User: My target is a MazZ domain-containing dATP/dGTP diphosphohydrolase from Gammaproteobacteria, possibly just one domain. What site does my 67-residue minibinder occupy?

Target: MMREDTYPGLEADDFGGMTPIGNTIRDAWAFGLLPEGETCGGWTLRALQRVHEQVVAVWEDCEYDTARLPAEWRAAHERIHMAAIARALELGWKPEERELPPVPKPGGRD

Starting binder: QSKKEKIKKIKKKIKKTLKYVERKLKIYNSKELKNQKEALEYMLENVETQGYTEEELIKIALGIPPQ

Computed backbone of the complex, before any changes:
């Protein structure tokens, strides 16, 4: 058995977490699945995957429609994501891009 | 449990994550989300013929490039 990969924490992630894992953590804050401010530093990827599944289950219950979220969660989601975007912009994040490079294929082939 | 049932469960998880990523892309556009979407689409097309490990499934669901 090899040591499991771990996440370095939201503040160590690109632009304060403008990444898919950062989105998962912030949604988990908004939905009460994690305490707000929990950066998940040192967490295993398996533990984060379990949080991801809980976050996706919330979105599945609302048919992936923000308007269907409970009002408290929708308000928290907007506040948390707006704050994250504002911080990312201060760090130099640029949300718009001209074109993305081809995505590497999973599974190690090509 | 049969291999067909395992593949069906994996596909369902991939489709759920794909819908989540597509929802996030409506909020803002990012290279990492677009890359994650394309990786999920590729995995969904190939899950019956390519044996993805649990680690690969976790990394793609979280948007981490495979090692």

Reply: A mostly helical one. Binder helix 1 lies against target H52, V56, W59 and Y64, helix 2 meets P20, and helix 3 covers I21 and L45. All structures and binding outcomes here are computed, not measured.

User: I'll name binder residues first, then their target partners. What about E38I+Q50N+E54H? Only E54 has a steady contact, a salt bridge to R46.

Reply: This variant is predicted to be very damaging. H54 hydrogen-bonds to target R46, and binder Y28 loses its hydrogen bond to N23. Giving up the charge pair may matter, though no mutation is isolated.

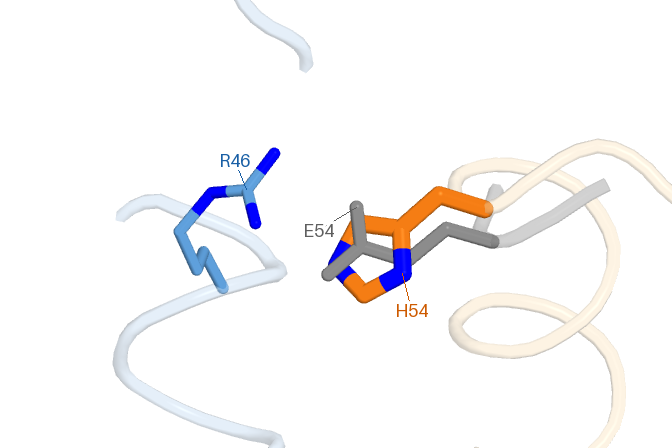
E54H beside target R46, with the old side chain gray, the new one orange and target residues blue. Throughout, dashed lines are the polar contacts of just the one model drawn; the text goes by what most predictions agree on, which may be fewer bonds.

User: And K19Q? K19 rests against Y64.

Reply: It is predicted to diminish binding. Q19 still meets target Y64, while binder L62 loses H52. Lysine's longer, charged side chain may suit the aromatic ring better.

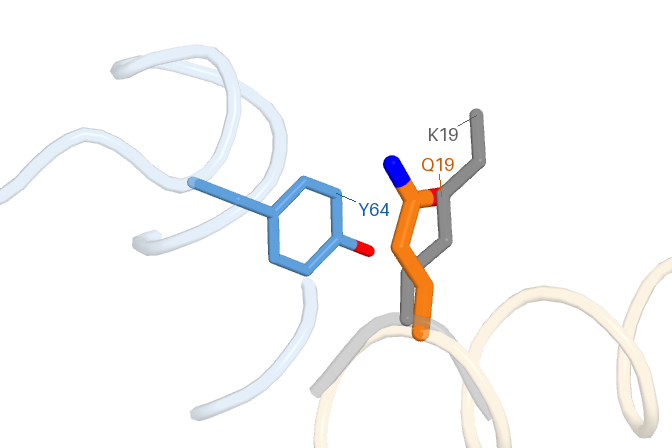
K19Q beside target Y64.

User: What about T17S+N29D+K59L+I60V? T17 hydrogen-bonds to H52, N29 grazes P95, K59 pairs with D5 and touches L45, and I60 has no steady partner.

Reply: It is expected to reduce affinity sharply. The hydrogen bond and salt bridge vanish, L59 hardly reaches target L45, and D29 sits near target E96. Lost polar contacts and charge repulsion plausibly add up.

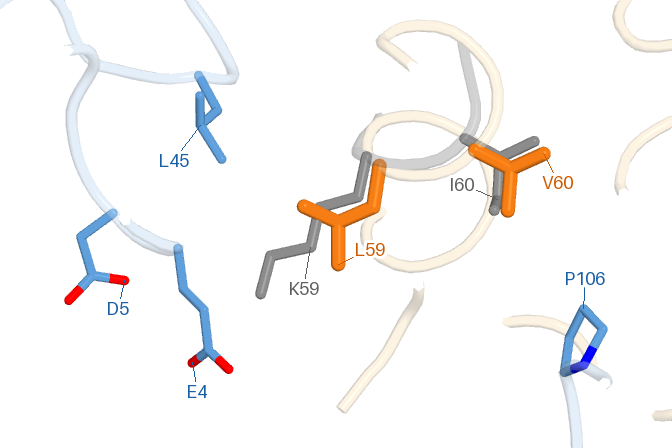
K59L and I60V with target E4, D5, L45 and P106.

User: How does Y28M+Q36N+E38K fare? Y28 touches M18 and W93 and hydrogen-bonds to N23, Q36 meets P20, and E38 is free.

Reply: It is predicted to be harmful. M28 touches target M18 and H81 but lacks W93 and N23, while N36 keeps P20. Losing tyrosine's ring and hydroxyl might contribute, but so might the other mutations.

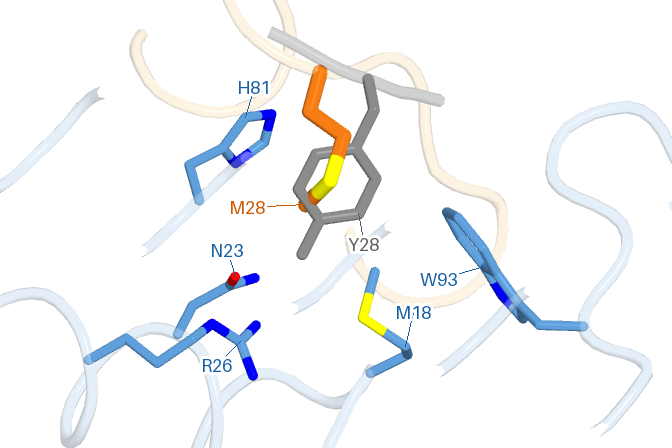
Y28M among target M18, N23, H81 and W93.

User: And K16R+Y52F+I58F+L62F? K16 pairs with E60, and Y52 is free. I58 touches L45, R46 and Q49, and L62 touches I21, L45, L48 and H52.

Reply: This is inferior by the score. R16 keeps its salt bridge and F52 reaches target P106, but F58 trades R46 for L48, and F62 loses both target leucines. The patch may fit branched side chains better than rings.

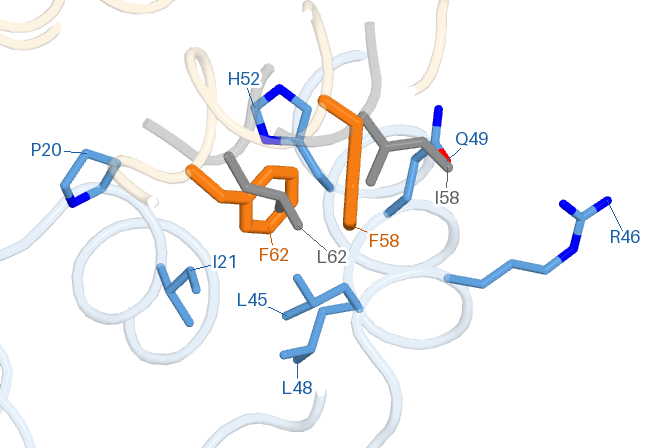
L62F and I58F with target I21, L45, L48, Q49 and H52.

User: What does P66L do? P66 has no steady partner.

Reply: It is predicted to boost binding, and this variant becomes the incumbent, the design that subsequent mutations build on. L66 has no steady partner either, so the contacts don't explain the gain.

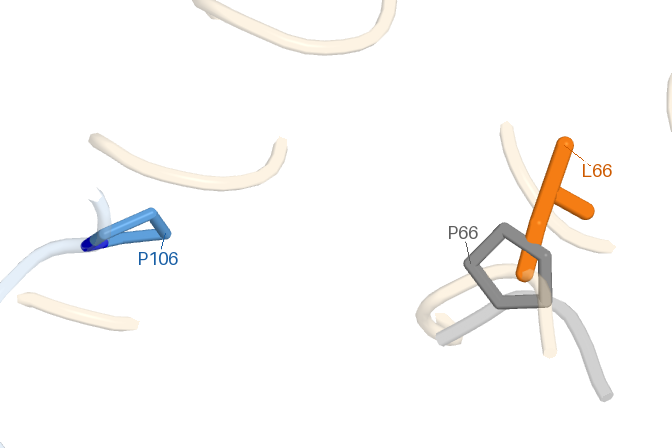
P66L with target P106.

User: And K34R? K34 only brushes E99.

Reply: It is predicted to be tolerated, with no real gain, so the incumbent stays. R34 holds no lasting contact, suggesting this side chain contributes little.

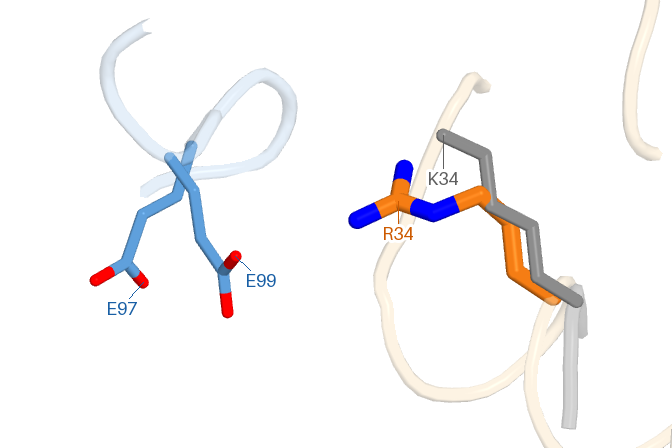
K34R with target E97 and E99.

User: What about R23F+K34E+N35A+I60V? R23 lies against W59 and Y64, K34 brushes E99, and the others are free.

Reply: This is predicted to be advantageous, and all four mutations join the incumbent. F23 keeps both aromatic partners, binder Y20 gains target Y64, and the other mutated residues make no steady contact. A better aromatic cluster is a plausible cause, although R23F is not tested alone.

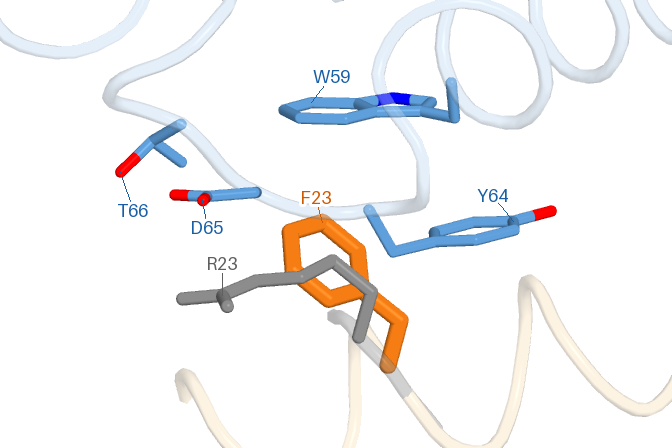
R23F with target W59, Y64 and T66.

User: And Y28N? Y28 now touches M18, H81 and W93 and hydrogen-bonds to N23.

Reply: It is predicted to be harmless but no improvement, so Y28 stays. The binder shifts, and N28 merely grazes target I85. Tyrosine's contacts thus look dispensable here, which weakens the case for blaming their loss in the Y28M variant.

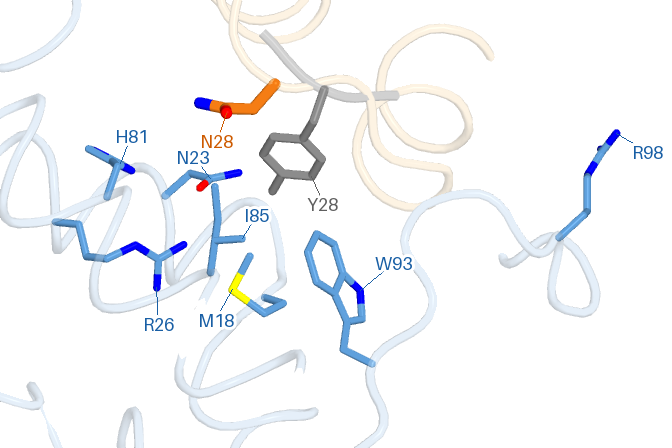
Y28N among target M18, N23, H81, I85 and W93.

User: How about F23Y+K26N+E32D+K59Y? F23 meets W59 and Y64, K26 is free, E32 touches P20 near acidic D14, and K59 engages D5 and L45.

Reply: It is predicted to diminish binding greatly. In a shifted pose, Y23 keeps its partners and hydrogen-bonds to the target T66 backbone. D32 leaves P20, and Y59 replaces the salt bridge to D5 with a hydrogen bond. Those losses may outweigh the added bond.

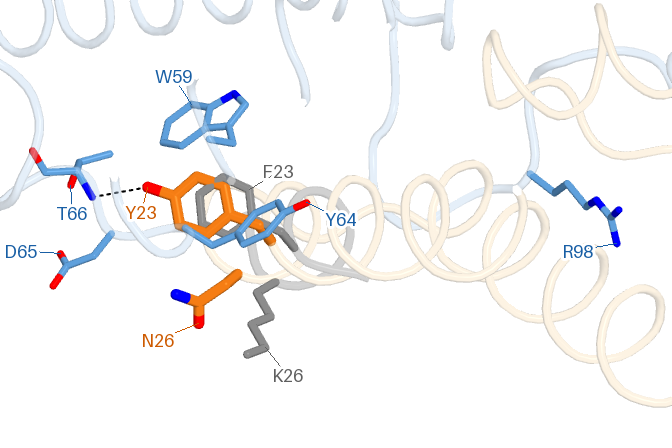
F23Y and K26N with target W59, Y64, T66 and R98.

User: And Y20L+F23I+L33K+A61E? Y20 hydrogen-bonds to D27 and touches H52, V55, V56, W59 and Y64, sharing the last two with F23. L33 grazes P20 and N23, and A61 grazes H52.

Reply: This is expected to reduce affinity. The binder moves, and L20 loses target D27, H52 and V55, while I23 keeps its partners. K33 bonds to the M18 backbone and E61 to Q49, though near acidic E53. Leucine probably underfills tyrosine's place, and repulsion may add to the cost.

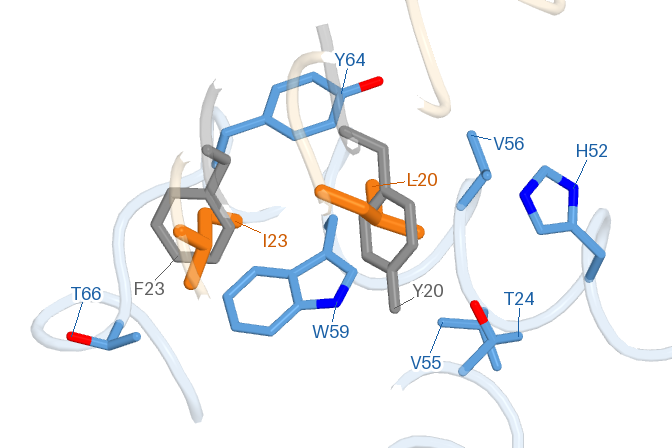
Y20L and F23I with target H52, V55, V56, W59 and Y64.

User: What about Y20R+F23K+A61V, starting from those same contacts?

Reply: It is predicted to be severely harmful. R20 forms a salt bridge with target D27 but loses H52, V55 and V56, and K23 scarcely reaches Y64. V61 does meet H52. Flexible, charged side chains seem poor substitutes for rings on this hydrophobic surface.

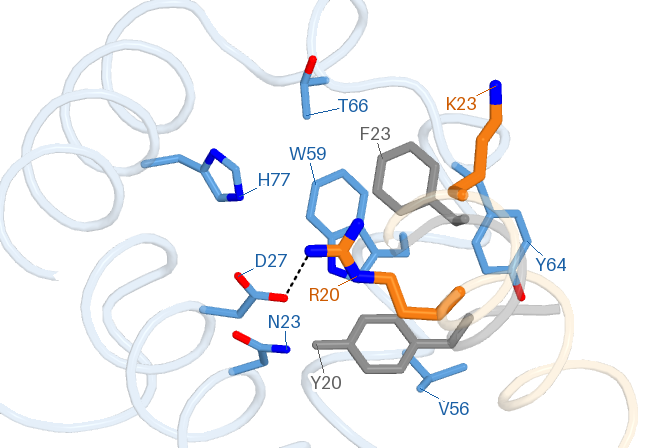
Y20R and F23K with target D27, V56, W59 and Y64.

User: And K16R+K24Q+N29P? K16 pairs with E60, K24 pairs with D27 and hydrogen-bonds to H77, and N29 touches R98.

Reply: This is expected to enhance affinity and becomes the incumbent. R16 keeps the salt bridge, Q24 hydrogen-bonds to target N23 instead, and P29 has no steady partner. The pose changes, restoring binder L62's contact with H52. Proline may stiffen the loop, but the credit cannot be divided, and K16R also appears in an inferior variant.

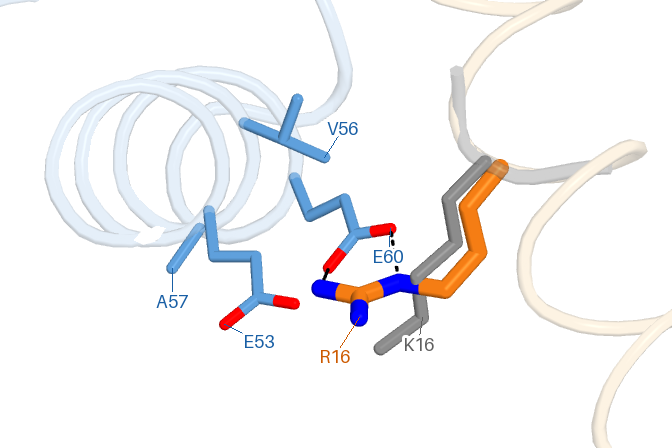
K16R with target E53, V56, A57 and E60.

User: How does Y28H+K31N+N46A+A61G fare? Y28 touches H77 and H81, K31 touches E96 and L100, N46 is free, and A61 grazes H52.

Reply: It is level by the score, so the incumbent stands. H28 keeps target H81, while N31 keeps L100 and hydrogen-bonds to the backbones of P95 and R98. Binder T17 loses its hydrogen bond to H52, so gains and losses may cancel.

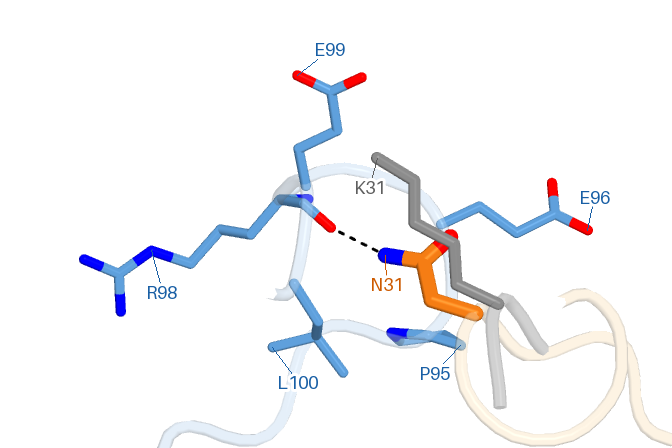
K31N with target P95, E96, R98 and L100.

User: And Y20M+E32D+Y52H+E55R? Y20 holds D27 and the patch around V56, E32 brushes M18, P20 and W93, Y52 touches P106, and E55 sits near acidic D5.

Reply: It is predicted to be damaging. In an altered pose, M20 keeps only target V56 and W59, D32 meets P20, and H52 of the binder loses P106. R55 pairs with D5, but binder K59 loses that pairing. Exchanging one salt bridge for another probably cannot repay the lost tyrosine contacts.

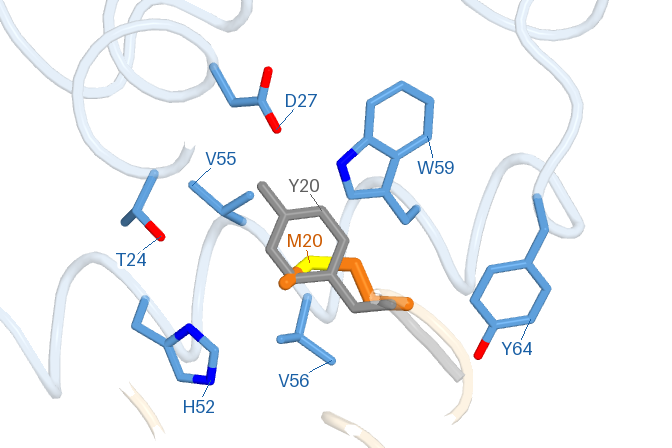
Y20M with target D27, H52, V55, V56, W59 and Y64.

User: What does I27L do? I27 hardly reaches H77.

Reply: It is predicted to be tolerated, without displacing the incumbent. L27 makes the same glancing contact, as one might expect of a conservative swap at the rim.

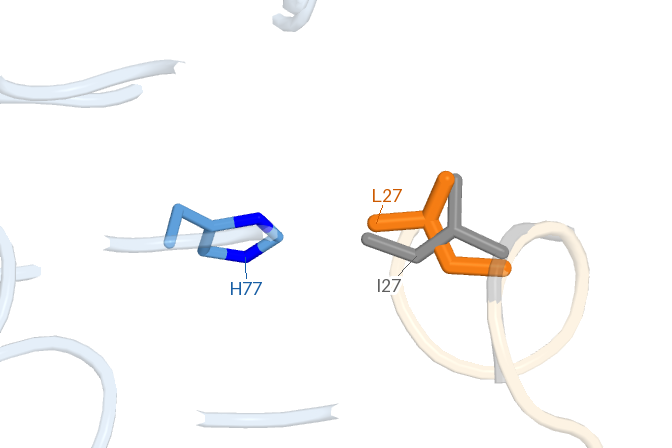
I27L beside target H77.

User: And E32V+L33Y+K59Y+P65M? E32 brushes M18, P20 and W93, L33 touches P20, K59 engages D5 and L45, and P65 is free.

Reply: This is inferior by the score. V32 and Y33 touch target P20, Y33 hydrogen-bonds to N23, and Y59 again trades the D5 salt bridge for a hydrogen bond. Binder T17 and Y20 lose their hydrogen bonds, so weakened polar anchoring is a likely cause.

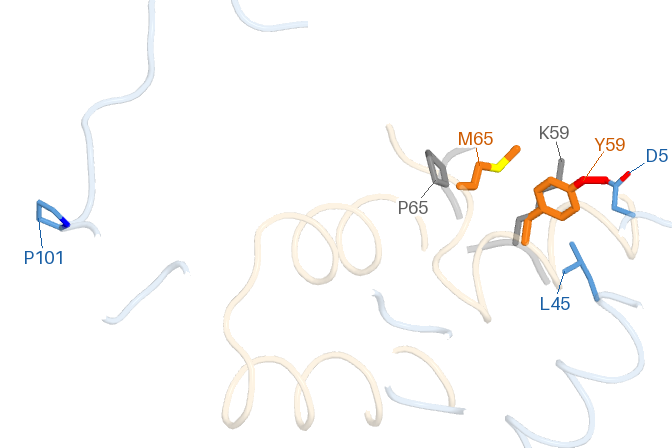
K59Y and P65M with target D5, L45 and P101.

User: Which design is best overall?

Reply: The incumbent carrying P66L, R23F+K34E+N35A+I60V and K16R+K24Q+N29P. It is far superior to the start by the score, and its interface is confidently predicted.

Final binder: QSKKEKIKKIKKKIKRTLKYVEFQLKIYPSKELEAQKEALEYMLENVETQGYTEEELIKVALGIPLQ

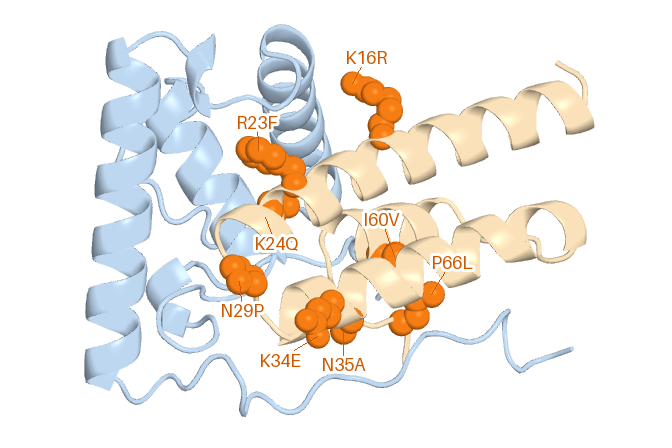
The final complex, with the target pale blue, the binder pale orange and side chains that differ from the start as orange spheres.

User: What does this target want from a binder?

Reply: The predictions favor aromatic binder residues Y20 and F23 against target W59 and Y64, with Y20 also covering V55 and V56 and bonding to D27. They favor aliphatic I58, L62 and I64 over the target's I21 and L45 patch. Around these sit complementary charges, binder R16 with E60, E54 with R46 and K59 with D5, plus K19 against Y64 and hydrogen bonds from T17 to H52 and Q24 to N23.

They disfavor replacing binder Y20, removing the charge at 19, 54 or 59, and putting rings at 58 and 62, although only position 19 is tested alone. Binder positions 27, 28 and 34 accept the single mutations tried, and Y28 shows that a residue with many modelled contacts need not be essential.